Side-chain swaps in a minibinder against a bacterial ASCH domain-containing protein

Target, an ASCH domain-containing protein: MWNEFTGIFPEFKDKKFTSWYFCNTQDCANKLAELVLKKIKRGTTSLHYWYEKDREEIPREGEFSVITDWDGIAKCIIRNKKITLLPFRELSEELAYIEGEGDRSLEYWREVHLKYFSEELLKINLEFNEDMEIVFEEFETVFPN

Starting binder: MKVTFDGDYVVLEYEGKKLEVKLPPNADRARVREVFLTDPRIRHRAKNAVRFGTPYPFPGVNQ

Folding the sequences together gives this model.
């Protein structure tokens, strides 16, 4: 996929890319990859806590990713547009719509992410609270067109 | 994070925990090691997979 993309857009031939899938289940990873391919999902949310704990840099604007399904099969290429660091409680209806999951509402976004982050932190005896920062990555699907 | 190999698996070790990931049949082990140690997205995801004990099928490193 990357070679096909850079064959059409040779200006990106020497750009670095990473390859990954969403979620931690097959159904979720495959479902979200399809939403990105359809350009419905245009953002993703992660917890800033883990970047800090592991002393890693957060994702940056302009980074390319090959989005795969659960089996590692390439589905599309995205490019990060805007990275926003904000408290969980401050996520807007606009950003929930950009993330593009479920009915694209803030209510759906909050329900899913409260459950996800609470369950994740509970595994290490930590409690999630809405003052914790999230990393919101806004991206665009650049291939296929 | 520590990256080793055991049979058909790459073994990821982080914060006193281990996770085994099945290698694809023709995996380049030197490349696999490099990716898990240096690719920021894959490294971040792998550390969390080890930390939480979640399934982590082999990422598409040759894409």
């Amino acid at each position: 996929m990357w070679n096909e993309f850079t064959g059409i857009f040779p200006e990106f031939k020497d750009k670095k890319f990473t390859s990954w899938y969403f979620c931690n289940t097959q159904d979720c990873a495959n479902k979200l990859a399809e939403l990105v391919l359809k350009k419905i999902k245009r953002g993703t949310t992660s917890l800033h806590y883990w970047y800090e704990k592991d002393r890693e840099e957060i994702p940056r604007e302009g980074e390319f990713s090959v989005i795969t399904d659960w089996d590692g099969i390439a589905k599309c290429i995205i490019r990060n547009k805007k990275i926003t660091l904000l408290p969980f409680r401050e996520l807007s209806e606009e950003l929930a719509y950009i993330e593009g999951e479920g009915d694209r509402s803030l209510e759906y976004w909050r329900e899913v992410h409260l459950k996800y982050f609470s369950e994740e932190l509970l595994k290490i005896n930590l409690e999630f609270n809405e003052d914790m920062e999230i990393v919101f990555e806004e991206f665009e699907t650049v291939f296929p067109n | 994070m520590k990256v080793t190999f055991d049979g058909d698996y790459v073994v990821l070790e982080y914060e006193g925990k281990k996770l085994e990931v099945k290698l694809p049949p023709n995996a380049d082990r030197a490349r696999v090691r490099e990716v898990f140690l240096t690719d920021p997205r894959i490294r971040h995801r792998a550390k969390n997979a080890v930390r939480f004990g979640t399934p982590y099928p082999f990422p598409g490193v040759n894409q």

All structures and binding outcomes here are computational estimates, and none has been measured.

Do the binder swaps p.Arg41Gln, p.Arg45Tyr and p.Tyr56Ala weaken the interaction with the target?

Prediction: Yes, greatly, so the starting design stays. Binder Arg41 originally pairs with target Glu137, while Arg45 and Tyr56 rest against target Tyr21. The mutant cannot be placed reliably, leaving its own contacts unknown.

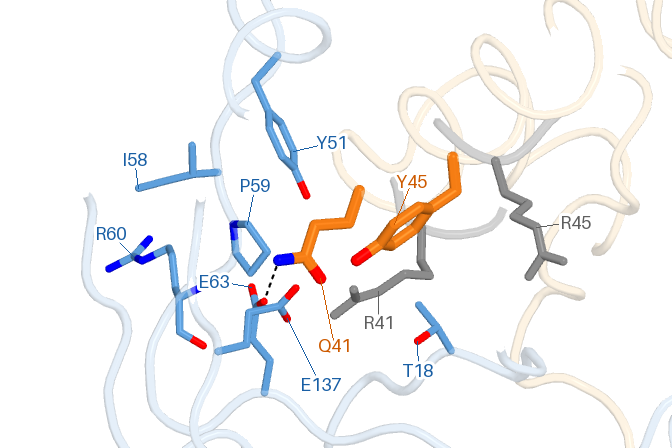
Swaps p.Arg41Gln and p.Arg45Tyr near target Thr18 and Glu137, with old side chains gray, new ones orange and target residues blue. Dashes in these pictures mark polar contacts in a single prediction; the discussion ignores those that don't recur across predictions.

Do p.Arg41Glu, p.His44Arg and p.Gln63Met reduce the binder's hold?

Prediction: Yes, sharply, and they are dropped. No dependable complex emerges, but reversing the charge at binder position 41 plausibly repels target Glu137.

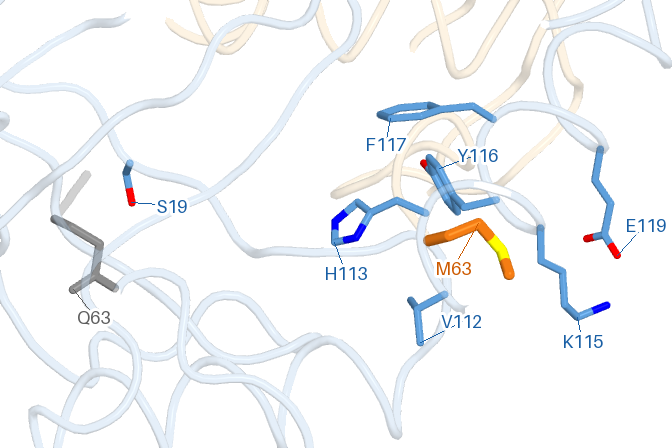
Swap p.Gln63Met overlaid on the starting pose, with target Ser19 and Tyr116.

Is binding increased, decreased or unchanged by p.His44Val, p.Lys47Gln and p.Pro57Gly?

Prediction: Greatly decreased, and the mutant is discarded. Its placement is uncertain, but Val44 cannot reproduce binder His44's hydrogen bond to target Glu56, and Gln47 lacks the charge for Lys47's salt bridge there.

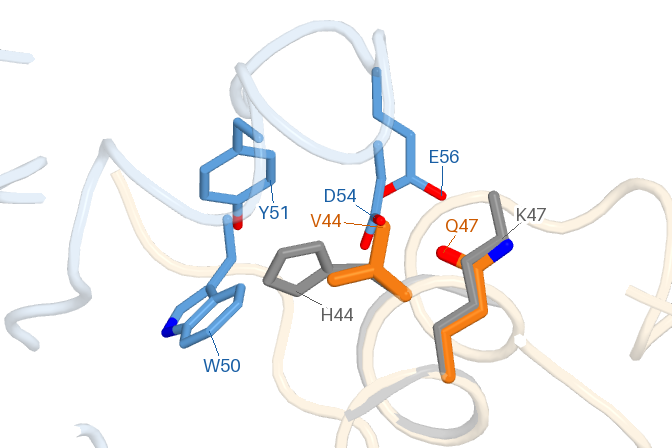
Swaps p.His44Val and p.Lys47Gln overlaid near target Trp50 and Glu56.

Does the mutant with p.His44Tyr, p.Arg45Asp and p.Phe52Asp bind better than, worse than or the same as the best design so far?

Prediction: Far worse, so it is set aside. Binder Phe52 normally nestles against target Trp50, Glu120, Lys123 and Ile124. Aspartate probably suits that partly nonpolar patch poorly, though no reliable structure confirms this.

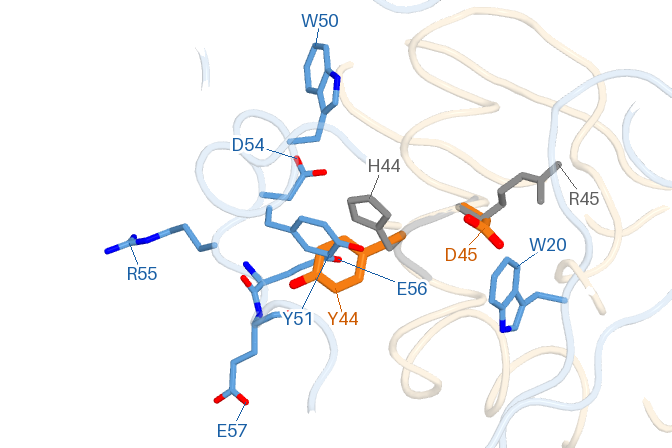
Swaps p.Arg45Asp and p.His44Tyr overlaid near target Trp20 and Tyr51.

Do p.Glu15Lys, p.Asp39Pro and p.Arg51Glu strengthen or weaken the complex?

Prediction: They weaken it severely and are not kept. The new geometry is unresolved. Binder Glu51 may repel target Asp54, formerly Arg51's partner, and proline may cost binder position 39 its hydrogen bond to target Thr18.

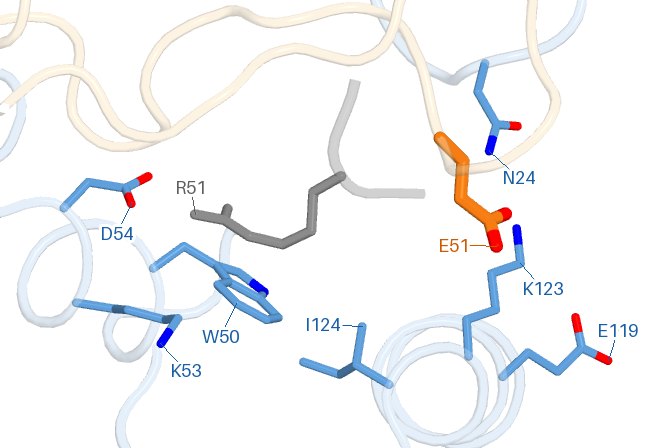
Swap p.Arg51Glu overlaid near target Trp50 and Asp54.

What do p.Glu15Tyr, p.Arg41Asn, p.Arg43Lys and p.Thr54Asn do to binding?

Prediction: They weaken it greatly and are dropped. Binder Arg41 and Arg43 originally pair with target Glu137 and Glu56, respectively. Lysine keeps the charge for such pairing and asparagine does not, but the mutant's contacts are undetermined.

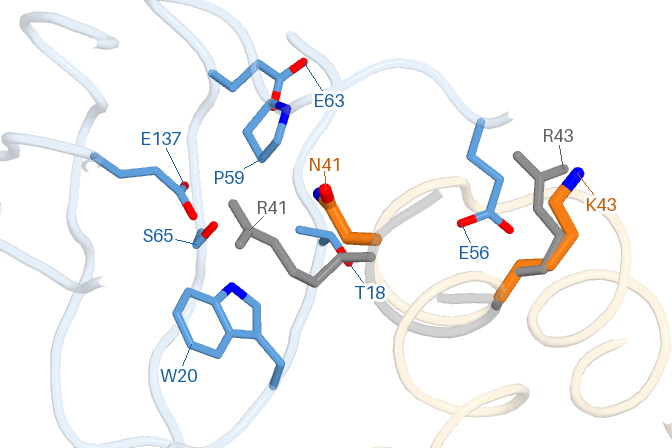
Swaps p.Arg41Asn and p.Arg43Lys overlaid near target Glu56 and Glu137.

Do p.Asp39Ser, p.Arg41Trp, p.His44Ile and p.Lys47His weaken the interaction?

Prediction: Yes, drastically, and the starting design remains. No convincing arrangement appears, perhaps because the binder gives up positive charges facing target Glu137 and Glu56.

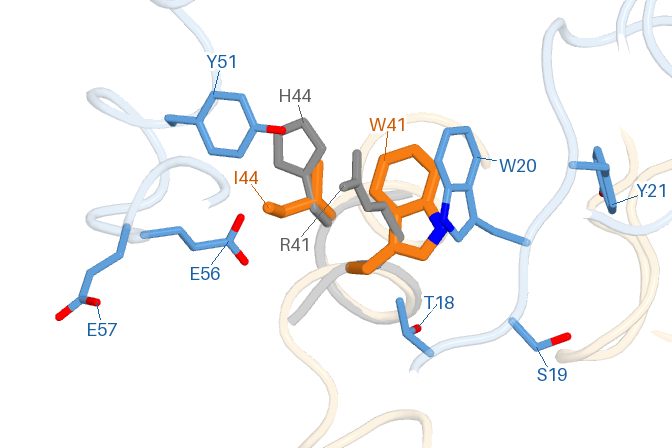
Swaps p.Arg41Trp and p.His44Ile overlaid near target Trp20 and Tyr51.

Might p.Arg43Met, p.Phe52Leu, p.Pro57Asp and p.Phe58Tyr loosen the binder's hold?

Prediction: Yes, by a wide margin, so none is kept. The bound position is unclear. Binder Met43 cannot form a salt bridge with target Glu56, and Leu52 offers target Trp50 no ring, either of which could contribute.

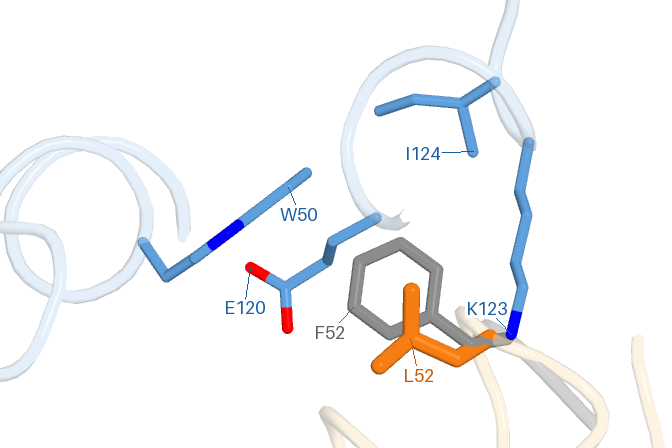
Swap p.Phe52Leu overlaid near target Trp50 and Ile124.

Do p.Glu15Arg, p.Arg51Lys, p.Phe52Gln and p.Pro55Leu leave binding increased, decreased or unchanged?

Prediction: Steeply decreased, and they are discarded. Binder Arg51 and Phe52 originally lie against target Trp50, and binder Pro55 against target Trp70. Reshaping them may spoil that fit, although there is no trustworthy complex to inspect.

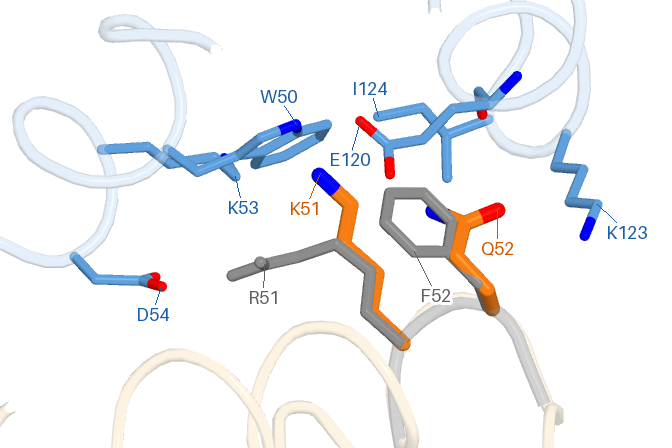
Swaps p.Phe52Gln and p.Arg51Lys overlaid near target Trp50 and Asp54.

Compared with the best design so far, is binding better, worse or the same with p.Asp39Asn, p.Lys47Arg, p.Phe52Ser and p.Tyr56Phe?

Prediction: Far worse, with no clear placement, so the mutant is dropped. Shrinking binder Phe52 to serine could uncover target Trp50, but the milder swaps cannot be ruled out as causes.

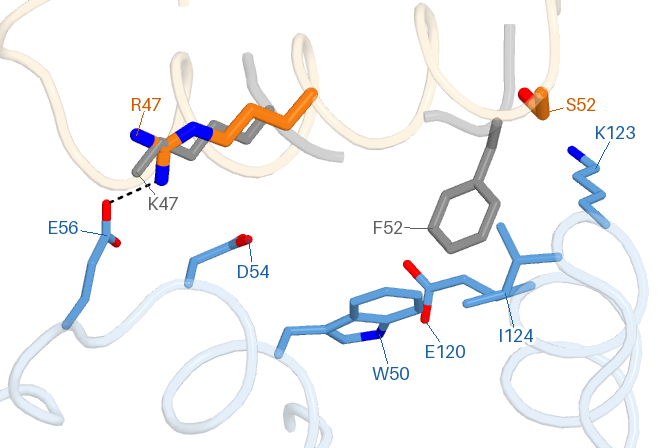
Swaps p.Phe52Ser and p.Lys47Arg near target Trp50 and Glu56.

Does p.Phe52Tyr strengthen or weaken the complex?

Prediction: Neither to any notable degree, so Phe52 stays. Binder Tyr52 still touches target Trp50, Glu120 and Ile124 and adds a hydrogen bond to Trp50. It loses its packing against target Lys123, as binder Lys47 does against target Asp54, so gains and losses may cancel.

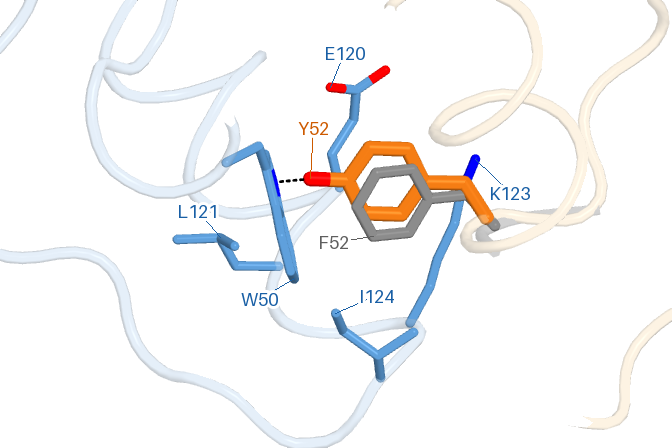
Swap p.Phe52Tyr near target Trp50, Glu120 and Ile124.

What happens to binding with p.Arg41Lys, p.Arg51Tyr and p.Gly60Ser?

Prediction: It weakens greatly, and the swaps are left behind. Binder position 41 stays positive, but Tyr51 cannot keep the salt bridge to target Asp54. Without a reliable structure, the cause remains open.

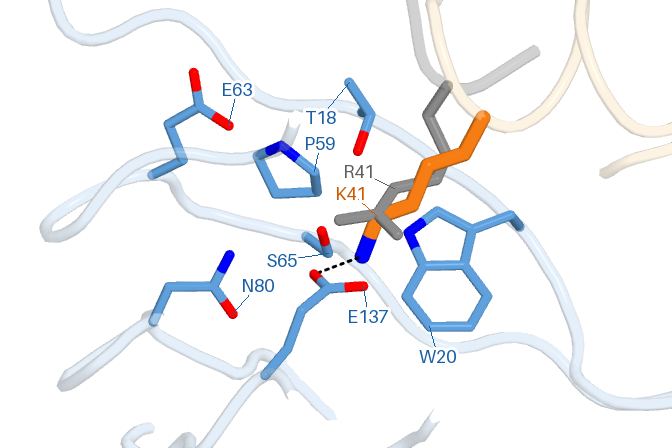
Swap p.Arg41Lys near target Trp20 and Glu137.

Does p.Arg41Asp weaken the interaction?

Prediction: Yes, severely, so Arg41 stays. This binder arginine lies along target Thr18, Trp20 and Pro59 and pairs with Glu137. Aspartate alone leaves no credible bound arrangement, probably because it is too short for that packing and shares the glutamate's charge.

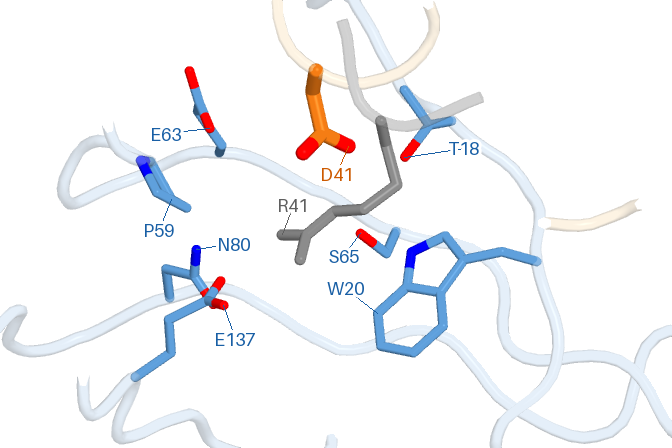
Swap p.Arg41Asp near target Thr18, Trp20 and Glu137.

Does p.Pro57Arg reduce how well the binder holds on?

Prediction: No, the hold becomes firmer, making this the best design so far. Binder Arg57 keeps proline's backbone hydrogen bond to target Tyr21 and its packing against Tyr21 and Trp70. It adds a salt bridge to target Asp71 and a hydrogen bond to Trp70's backbone, so reach and positive charge likely explain the gain. Elsewhere, binder Glu15 pairs with target Lys53 and binder Pro59 meets target Ser19, while binder Tyr56 eases away from target Tyr21.

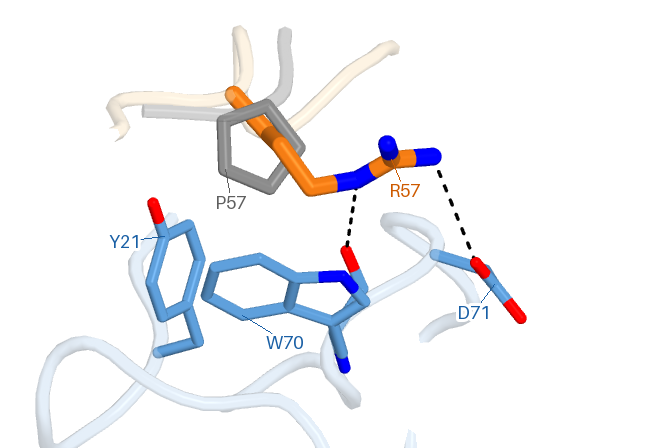
Swap p.Pro57Arg near target Tyr21, Trp70 and Asp71.

Is binding increased, decreased or unchanged on adding p.Thr4Ser, p.His44Phe and p.Asn48Gln?

Prediction: Increased, and all three are carried forward with Arg57. Binder Phe44 gives up histidine's hydrogen bond to target Glu56 but rests against Trp50, Tyr51 and Glu56. The longer binder Gln48 still touches target Trp50 and now hydrogen-bonds to Glu120. Either aromatic packing or the added reach could help, while binder position 4 makes no lasting target contact. Nearby, binder Lys47 gains a hydrogen bond to target Asp54's backbone, and binder Phe52 loses its packing against target Ile124.

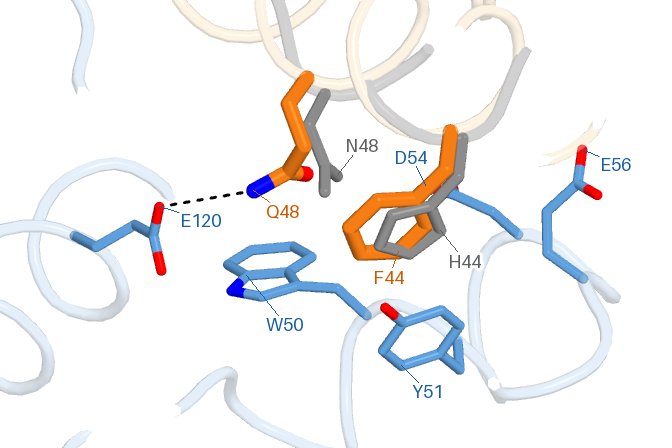
Swaps p.His44Phe and p.Asn48Gln near target Trp50, Tyr51 and Glu120.

With p.Asp6Lys, p.Arg45Met, p.Tyr56Met and p.Phe58Val, is binding better, worse or the same relative to the best design so far?

Prediction: Better, and all four are kept. Binder Arg45 touches target Trp20 and hydrogen-bonds to the backbone of Tyr21 and Cys23. Met45 forgoes those bonds and lies against both Trp20 and Tyr21, rings that may suit a flexible nonpolar chain. Binder Met56 only grazes the target, and positions 6 and 58 make no lasting contact. Binder Asp39 and Ile42 now press against target Thr18, and binder Thr54 against target Asn24, though some contacts go, including binder Arg57's hydrogen bond to target Trp70. No single swap can be credited.

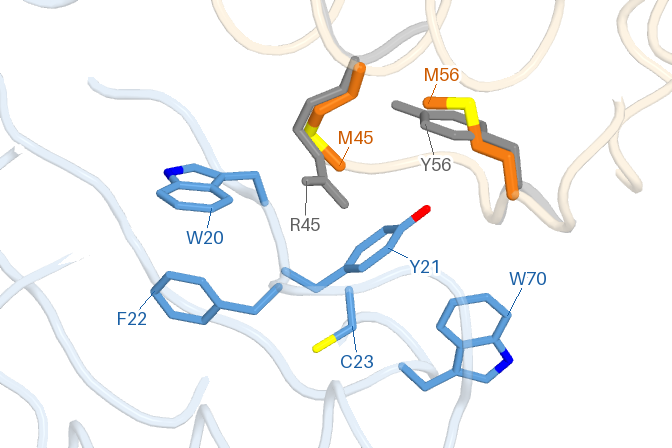
Swaps p.Arg45Met and p.Tyr56Met near target Trp20, Tyr21 and Trp70.

This last mutant is the overall best, predicted to bind far better than the start: MKVSFKGDYVVLEYEGKKLEVKLPPNADRARVREVFLTDPRIRFMAKQAVRFGTPMRVPGVNQ

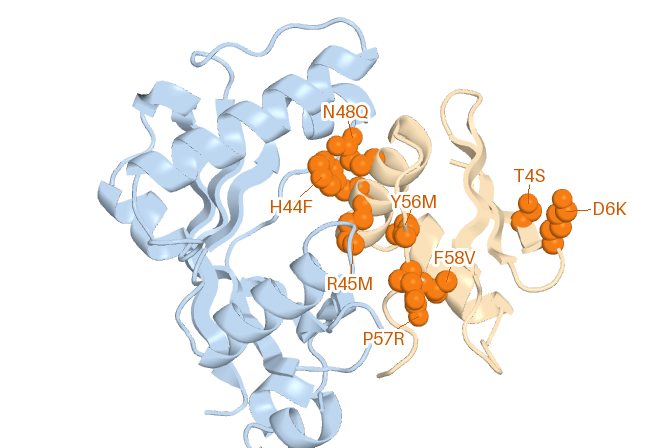
The final complex, with the target pale blue, the binder pale orange and side chains that differ from the start as orange spheres.

The predictions favor a binder that covers this target's aromatic residues and meets the surrounding acids with positive charges. On the binder's helix, that means Arg41 for target Glu137, Arg43 and Lys47 for target Glu56, and Arg51 for target Asp54. In the following loop, binder Arg57 serves target Asp71. Single swaps support Arg41 and Arg57 most directly.

For packing, the predictions favor phenylalanine or tyrosine at binder position 52, against target Trp50. On the evidence of grouped swaps only, they also favor binder Phe44 against target Trp50 and Tyr51, nonpolar Met45 against target Trp20 and Tyr21, and Gln48 reaching target Glu120. They argue against aspartate at binder position 41 and, less certainly, against other replacements there, small or polar nonaromatic residues at 52, and removing the positive charges at 43, 47 and 51.